# Tuning a minibinder against bacterial lumazine synthase

The target is bacterial 6,7-dimethyl-8-ribityllumazine synthase, an enzyme of riboflavin biosynthesis. The site centres on a helix that mixes charged side chains with small nonpolar ones, flanked by a strand and a glycine-rich loop.

Target sequence: MRTSTGTALRRGEPVSEPSPARPAEPAASGHVYAACVGRFYQDLARRLVEGATRVFVEAGASVDVHEVPGAFELPLGAKYCAESGRYAGVVCLGAVIRGETDHYEYVSGEAARGIQVVQLDTGVPCAFGVLTVDNMDQALERAGGGKRHQGEDAAQAVLRMAELRRQLAGGGARLGRARTDQLRP

Starting binder, 64 residues: MSEENRRLARAVIRLSREGEREFSAIRRALRRSGSPEAARLLEQVQELEIAFMDFTMAIIRALQ

Modelled complex:
């Protein structure tokens, strides 16, 4: 059976395909992530959170959702989450739409710059799941409308970076909660 | 999480992704039609999609 998804990180379908990889405990099991979401575009925010949540839960993680007014507030929201000590990573979700956002370049640029500063300063991965597009139709296509899902992609990125952090910190002592023997190339 | 709950979570996640794709396809087809009837159906599809998203997400969150 061919699936229409390109997901390669997990295959344990109930139909019991004879997988070359045995079923394994998900790599992020027991870890908590934050989703910091700009709610300015409420429908898009819902879709982005839904995609991110699916990815975290599929990986065995849990996610707490924290809303901020819009994309401009995402860096500070991410900083709050990262500095709380509660999260293995933060996914930052939102949208900046050129035809609807005054100062498009400023808002999108400062959100990206600020989120990058937070993750480099704290060492807590902060993935950029912000749609920066020309119109609402493009945003919907990138939030589950057929092209890709930015919320899912950002959640996958933060999972990978959080795992990398745990691997590099665990030379005989563990700092994360996932077991290193569950890594996949 | 129990094995039964993991199985349920995987099933609901698949349903959520499949529904997302199908609702998107339906909305695109209705927009291409452009008739007054299609415009009315677009409103109905949007309401159904929101309810579907809320339901599947509620289950997924309950299982995490």
């Amino acid at each position: 059976m061919r699936t229409s998804t390109g997901t390669a990180l997990r295959r344990g379908e109930p139909v019991s395909e004879p997988s070359p990889a045995r079923p394994a405990e998900p790599a992020a099991s027991g870890h908590v992530y934050a989703a910091c979401v700009g709610r300015f575009y409420q429908d898009l925010a819902r879709r982005l959170v839904e995609g991110a949540t699916r990815v975290f839960v599929e990986a065995g993680a849990s996610v707490d959702v924290h809303e901020v007014p819009g994309a401009f507030e995402l860096p500070l929201g991410a900083k709050y989450c990262a500095e709380s000590g509660r999260y293995a990573g933060v996914v930052c979700l939102g949208a900046v739409i050129r035809g609807e956002t005054d100062h498009y370049e400023y808002v999108s640029g400062e959100a990206a710059r600020g989120i990058q500063v937070v993750q480099l300063d704290t060492g807590v991965p902060c993935a950029f799941g912000v749609l920066t597009v020309d119109n609402m139709d493009q945003a919907l296509e990138r939030a589950g409308g057929g092209k890709r899902h930015q919320g899912e992609d950002a959640a996958q990125a933060v999972l990978r970076m959080a795992e990398l952090r745990r691997q590099l910190a665990g030379g005989g002592a563990r700092l994360g909660r996932a077991r290193t023997d569950q890594l996949r190339p | 999480m129990s094995e039964e709950n993991r199985r349920l979570a995987r099933a609901v996640i698949r349903l959520s992704r499949e529904g997302e794709r199908e609702f998107s396809a339906i909305r695109r087809a209705l927009r291409r039609s452009g008739s007054p009837e299609a415009a009315r159906l677009l409103e109905q599809v949007q309401e159904l999609e929101i309810a579907f998203m809320d339901f599947t997400m509620a289950i997924i969150r309950a299982l995490q």

No affinity measurements back any of this; structures and outcomes alike are computed predictions.

Initially, the binder's first helix meets target R54, E58 and the loop around G144. Its second helix runs along the target helix from R46 to V57, and its tail reaches the strand at target S62 and V63. Mutations always refer to the binder, and each design is made from and compared with the incumbent, the best design so far.

## Along the target's central helix

If I13E/E20Y/M53R/D54Y is made, the binder is predicted to bind far worse. In the incumbent, binder I13 rests against target R54, V57 and E58, and binder M53 against target R46, R47 and E50. Binder E20 and D54 form salt bridges with target R54 and R46, respectively. The variant cannot be placed reliably, so its contacts are unknown. Removing those acids while adding an arginine beside target arginines plausibly hurts, but no single mutation can be blamed.

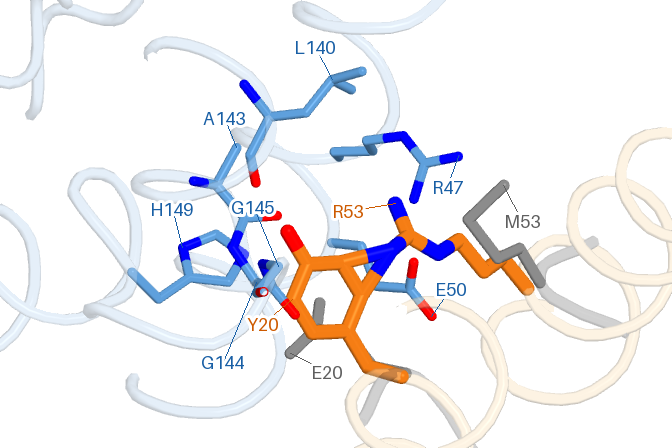
E20Y and M53R laid onto the earlier pose, with old side chains gray, new ones orange and target residues, including R47, E50, G144 and H149, blue. Dashes in these pictures mark polar contacts in a single prediction; the description keeps to bonds found in a majority of the models.

The predicted change in binding for I60L is an increase. On the second helix, isoleucine lies against target V57, whereas leucine lies against target R54, and binder T56 gains a hydrogen bond to target E50. Leucine branches farther from the backbone, which may help it reach the arginine's nonpolar stem. I60L is carried forward.

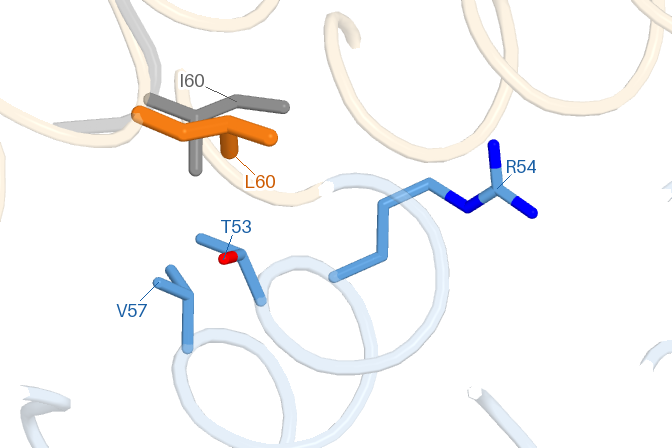
I60L beside target T53, R54 and V57.

If E20Y/E49D/I50D/M57R is introduced, the computed verdict is a large impairment. Beforehand, binder E20 and E49 pair with target R54 and R47, binder I50 grazes target R46, and binder M57 covers target V49, E50 and T53. No dependable pose emerges afterwards. A bulky ring at position 20 and a charge at the partly nonpolar seat of position 57 are both reasonable suspects.

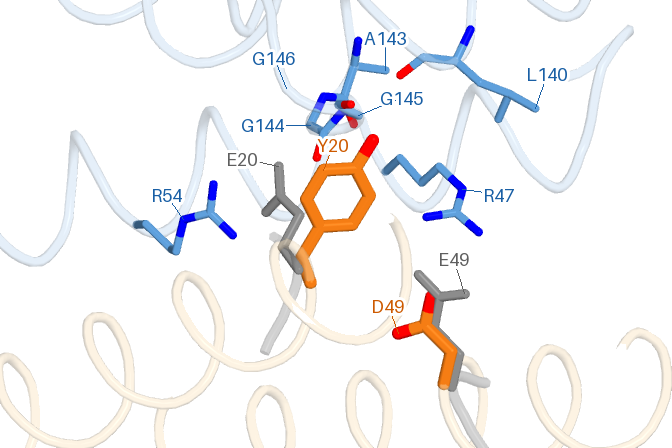
E20Y and E49D superimposed on the earlier pose, near target R47, R54 and the G144 loop.

Once E20D/S24A/M53I/M57I is in the sequence, predicted affinity is higher. On the first helix, D20 keeps the salt bridge to target R54 and the contact with G144, though it loses a backbone hydrogen bond there and sits near the like-charged target E50. Binder A24 still touches target G145, without serine's hydrogen bond.

On the second helix, I53 retains methionine's partners, while I57 keeps target V49 and E50 but lets go of T53. Binder I50 now settles against target D43 and R46, and binder T56 trades its hydrogen bond to target E50 for packing. Shorter, less flexible side chains may allow a snugger fit, though the credit belongs to the set. All four mutations join I60L in the incumbent.

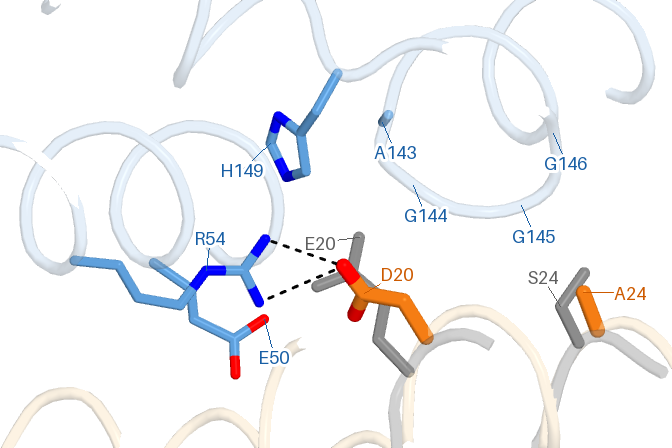
E20D and S24A with target E50, R54, G144 and G145.

## The glycine-rich loop and neighbouring charges

Bearing S16D/I50L/I53T/R61K, the binder is expected to bind much less strongly. Binder S16 hydrogen-bonds to target E50 and R54; aspartate bridges to that arginine but brings negative charge beside the glutamate. Binder L50 loses target R46, and binder T53 loses target R47 while hydrogen-bonding to target E50. Binder K61 drops the hydrogen bond to the backbone of target V63. A new salt bridge from binder R28 to target E141 apparently cannot offset the repulsion and thinner packing.

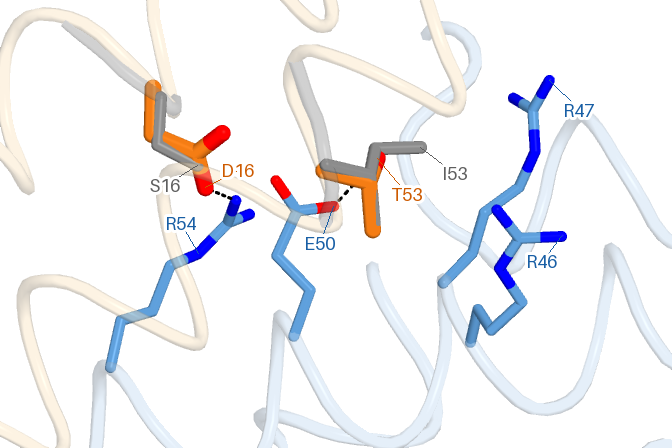
I53T and S16D facing target R46, R47, E50 and R54.

Here's what R28Y does to this binder: it leaves predicted affinity about the same. The first-helix arginine donates a hydrogen bond to the backbone of target G145, while tyrosine finds no lasting partner. Elsewhere, binder R61 picks up contact with target V65. The loop hydrogen bond seems either minor or compensated for, and the incumbent keeps R28.

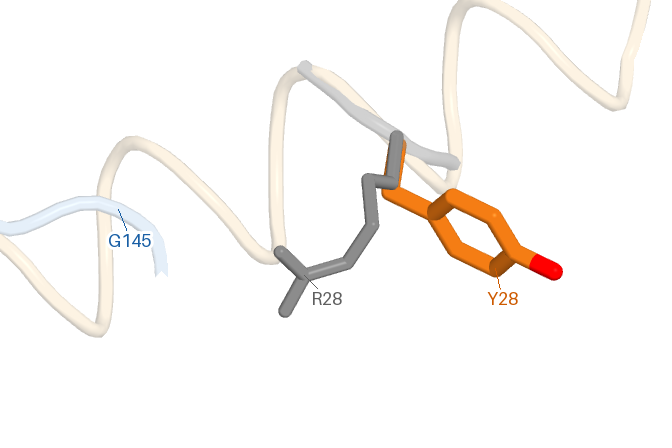
R28Y near target G145.

If R6L/R17E/T56K/Q64W is made, modelled binding is far worse. Binder R17 lies along target R54 and forms salt bridges with target E58 and E152; glutamate holds none of these. Binder L6 loses only a glancing touch on target P26. Binder K56 adds a salt bridge to target E50 but approaches the positive target R54, and W64 exchanges the hydrogen bond to target V63 for packing on V57 and A61. The pose shifts, and binder I57 loses target V49. Reversing a charge that faces target acids is the likeliest cause, although it is not tested alone.

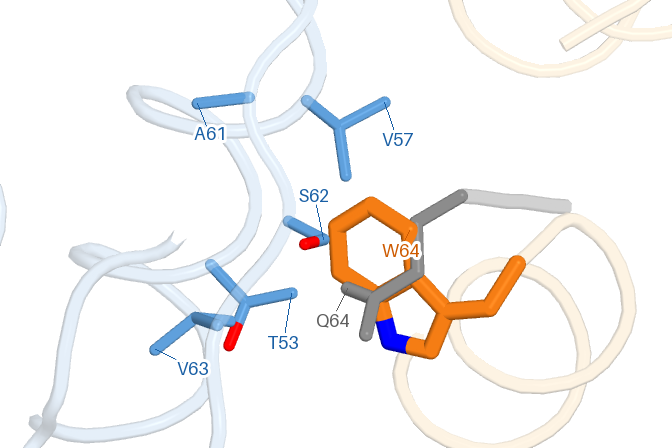
Q64W beside target V57, A61, S62 and V63.

For D20S/R28H/D54G/I57V, the predicted change in binding is a large decrease. Binder S20 still touches target G144 but has no salt bridge to target R54, and binder G54 gives up the one to target R46. Binder H28 leaves the loop, while valine at position 57 no longer reaches target V49. The loss probably reflects several weakened contacts together, and glycine may also loosen the second helix.

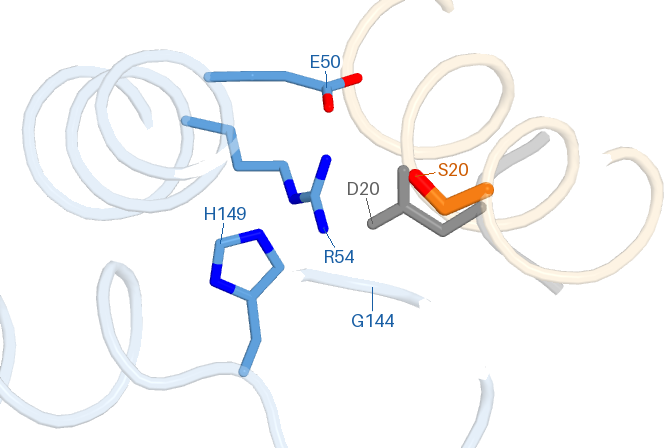
D20S among target E50, R54, G144 and H149.

If R17M/R21M/R27F/I57Y is introduced, the predicted verdict is a severe impairment. Binder M17 stays against target R54 but cannot pair with E58 or E152. Position 21 skims target G144 either way, and F27 removes a positive charge near target R47. Binder Y57 keeps isoleucine's partners, adding target T53 and a backbone hydrogen bond with target E50. Since the tyrosine gains contacts, losing the R17 salt bridges is the more natural explanation, though a cost from the ring cannot be excluded.

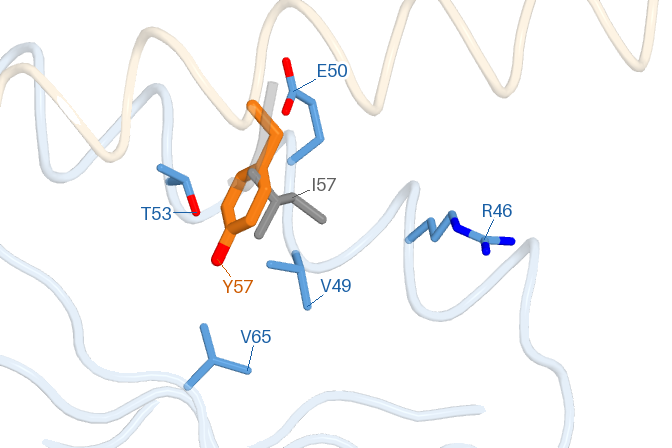
I57Y with target V49, E50, T53 and V65.

Once S16E is in the sequence, computed affinity is far lower. Serine's hydrogen bonds to target E50 and R54 give way to packing on both and a salt bridge to the arginine, with the new carboxylate close to target E50. Binder T56 also loses its contact with that residue. A small hydroxyl can both donate and accept hydrogen bonds, which probably suits this spot between opposite charges better than an acid does. The earlier design containing S16D fits that reading.

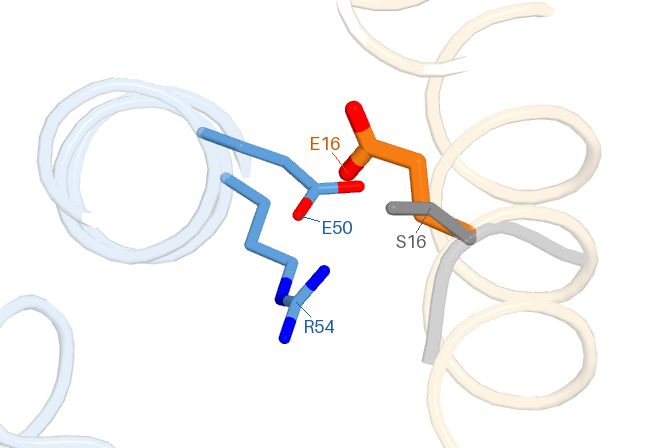
S16E next to target E50 and R54.

## The second helix and the target strand

Bearing R6M/E49D/D54R/L60A, the binder is predicted to hold the target much less strongly. Binder M6 loses a marginal contact, and D49 preserves the salt bridge to target R47. At binder position 54, however, an acid paired with target R46 becomes a like charge beside it. Binder L60, which in this incumbent spans target T53, R54 and V57, shrinks to an alanine that hardly reaches T53. Binder I50 also slips off target R46. Repulsion and lost packing could each contribute.

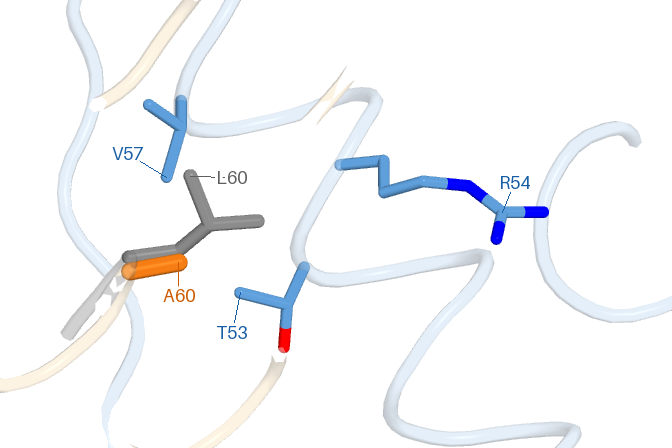
L60A opposite target T53, R54 and V57.

Here's what R6L/I50Q/R61N/Q64M does: it keeps expected affinity roughly unchanged. Binder Q50 replaces packing on target D43 and R46 with hydrogen bonds to them, and L6 has no stable partner. Binder N61 and M64 forfeit the hydrogen bonds to the backbone of target V63, though methionine lies against target V57, A61 and S62 in a shifted pose. These strand hydrogen bonds look replaceable, but the mutations are not kept.

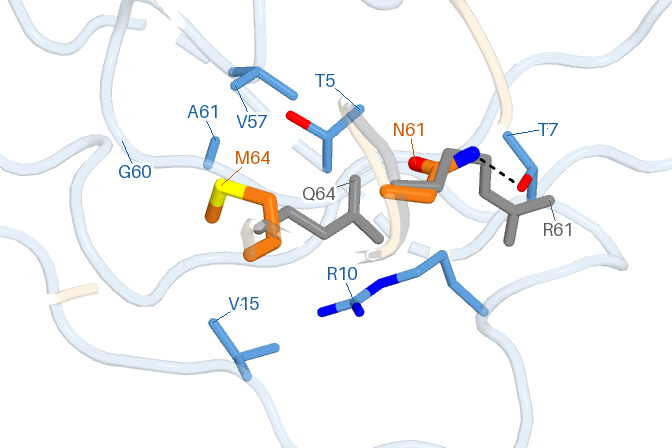
Q64M and R61N, with the old binder laid onto the new pose and target residues including R10, V15, V57 and A61.

If I57K is made, the binder is predicted to bind far worse. Isoleucine sits against target V49 and E50, and with lysine there is no trustworthy pose to inspect. One might expect lysine to pair with the glutamate, but the position seems to need nonpolar packing against the valine. The earlier design containing M57R is consistent with this.

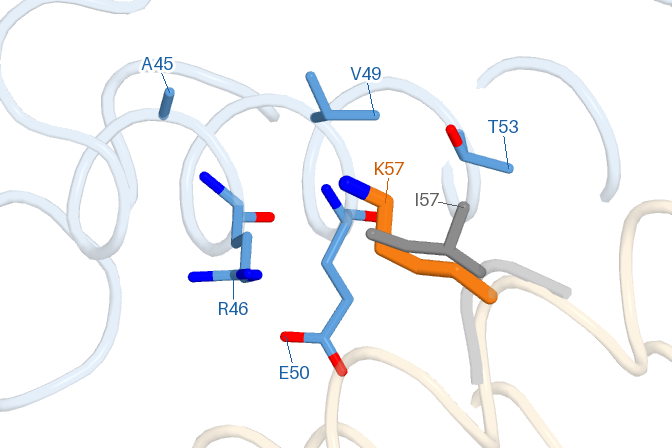
I57K overlaid on the earlier pose, beside target R46, V49, E50 and T53.

For L60D, the computed change in binding is a steep decrease. Of leucine's partners, target T53, R54 and V57, aspartate retains only T53. The binder shifts, and its T56 goes from packing against target E50 to hydrogen-bonding with it. Aspartate makes no salt bridge to target R54, which suggests that this side of the arginine serves as a nonpolar surface.

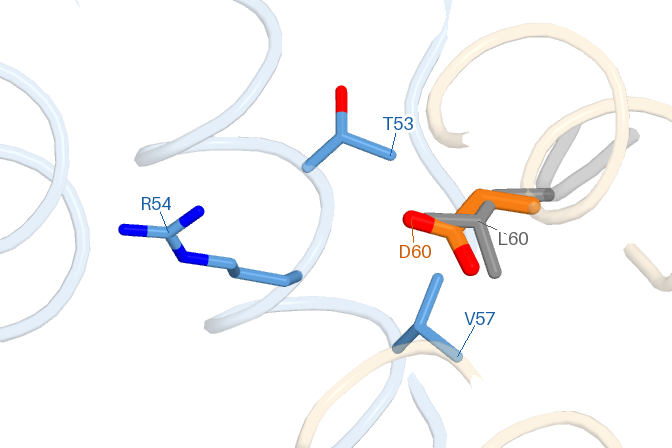
L60D with target T53, R54 and V57.

## Around target R46, E50 and R54

If D20N is introduced, the predicted verdict is essentially no change. Aspartate's salt bridge to target R54 and its proximity to target E50 become hydrogen bonds to both, with the G144 contact preserved. Giving up an attraction while relieving a repulsion may roughly balance, so a charge is apparently optional here. The incumbent keeps D20.

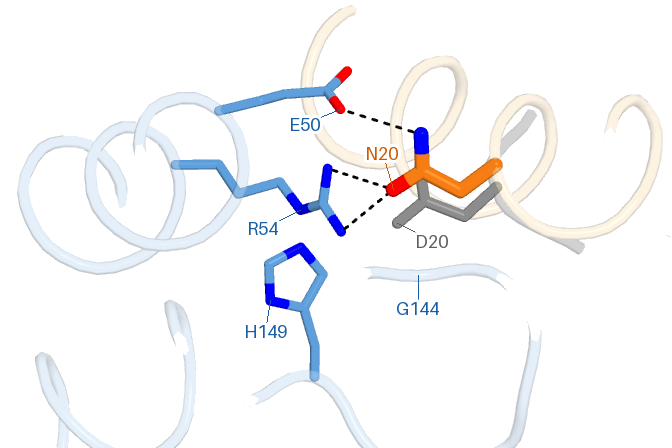
D20N surrounded by target E50, R54, G144 and H149.

Once R6L/R21N/I50E/R61Y is in the sequence, modelled affinity is about the same. Binder E50 loses isoleucine's contact with target D43 but stays against target R46 and adds a salt bridge to it. Binder Y61 only brushes target V63, where arginine made a hydrogen bond, and positions 6 and 21 remain peripheral. The pose shifts, and gains may simply cancel losses. Nothing is carried forward.

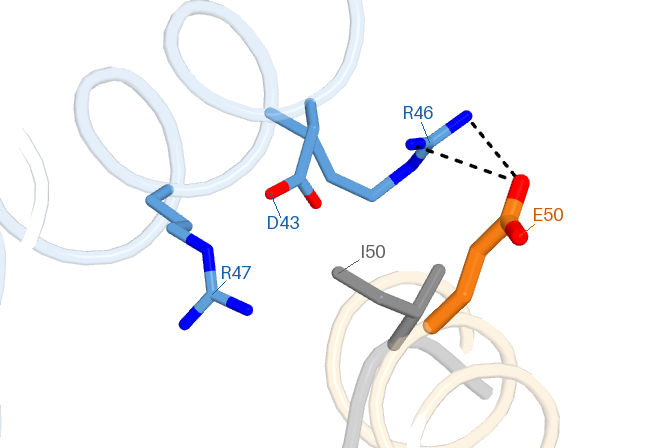
I50E near target D43, R46 and R47.

Bearing I13V/R21K/I57F/R61L, the binder is predicted to bind with much the same strength. Binder V13 keeps target R54 but loses E58, K21 leaves the loop, and L61 lacks the hydrogen bond to the strand. Binder F57 retains target V49 and E50 and extends to T53 and V65. An aromatic ring evidently fits here, although its wider contact could be masking losses elsewhere. The incumbent stays.

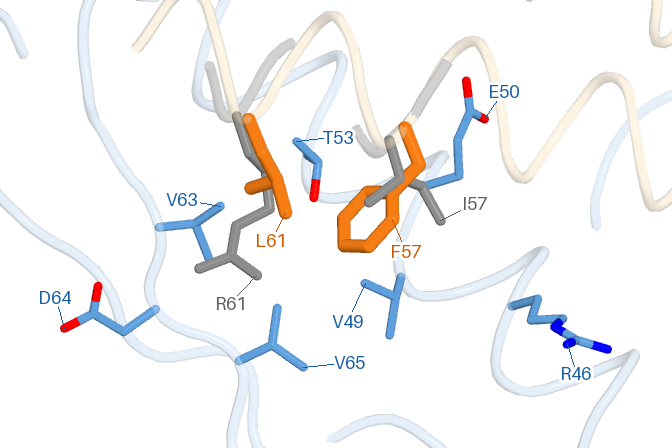
I57F and R61L against target V49, E50, T53, V63 and V65.

## The whole interface

The best design overall carries E20D/S24A/M53I/M57I/I60L. It is predicted to bind far better than the start, and its interface is modelled with confidence.

Final sequence: MSEENRRLARAVIRLSREGDREFAAIRRALRRSGSPEAARLLEQVQELEIAFIDFTIAILRALQ

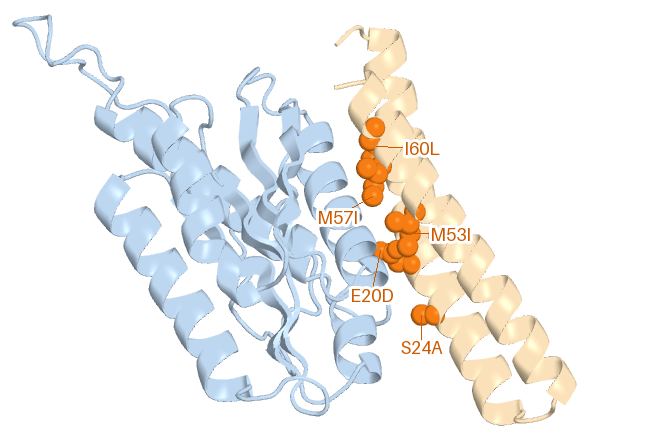
The final complex, with the target pale blue, the binder pale orange and side chains that differ from the start as orange spheres.

The predictions favor a nonpolar stripe on the binder's second helix: I53 against target R46, R47 and E50, isoleucine or perhaps phenylalanine at 57 against target V49, and L60 across target T53, R54 and V57. Single mutations argue strongly against lysine at 57 and aspartate at 60, despite the opposite charges nearby.

On the first helix, they favor serine at 16 and aspartate or asparagine at 20, both beside target E50 and R54. They also favor keeping binder R17 for target E58 and E152 and binder D54 for target R46, though that evidence comes from combined mutations. An acid at binder position 49 pairs with target R47, and positions 6, 21, 28, 50, 61 and 64 accept some variety. The changes to avoid are acids at 16, charges in the nonpolar stripe and, more tentatively, tyrosine at 20, smaller side chains at 57 or 60, and loss or reversal of the charges at 17 and 54.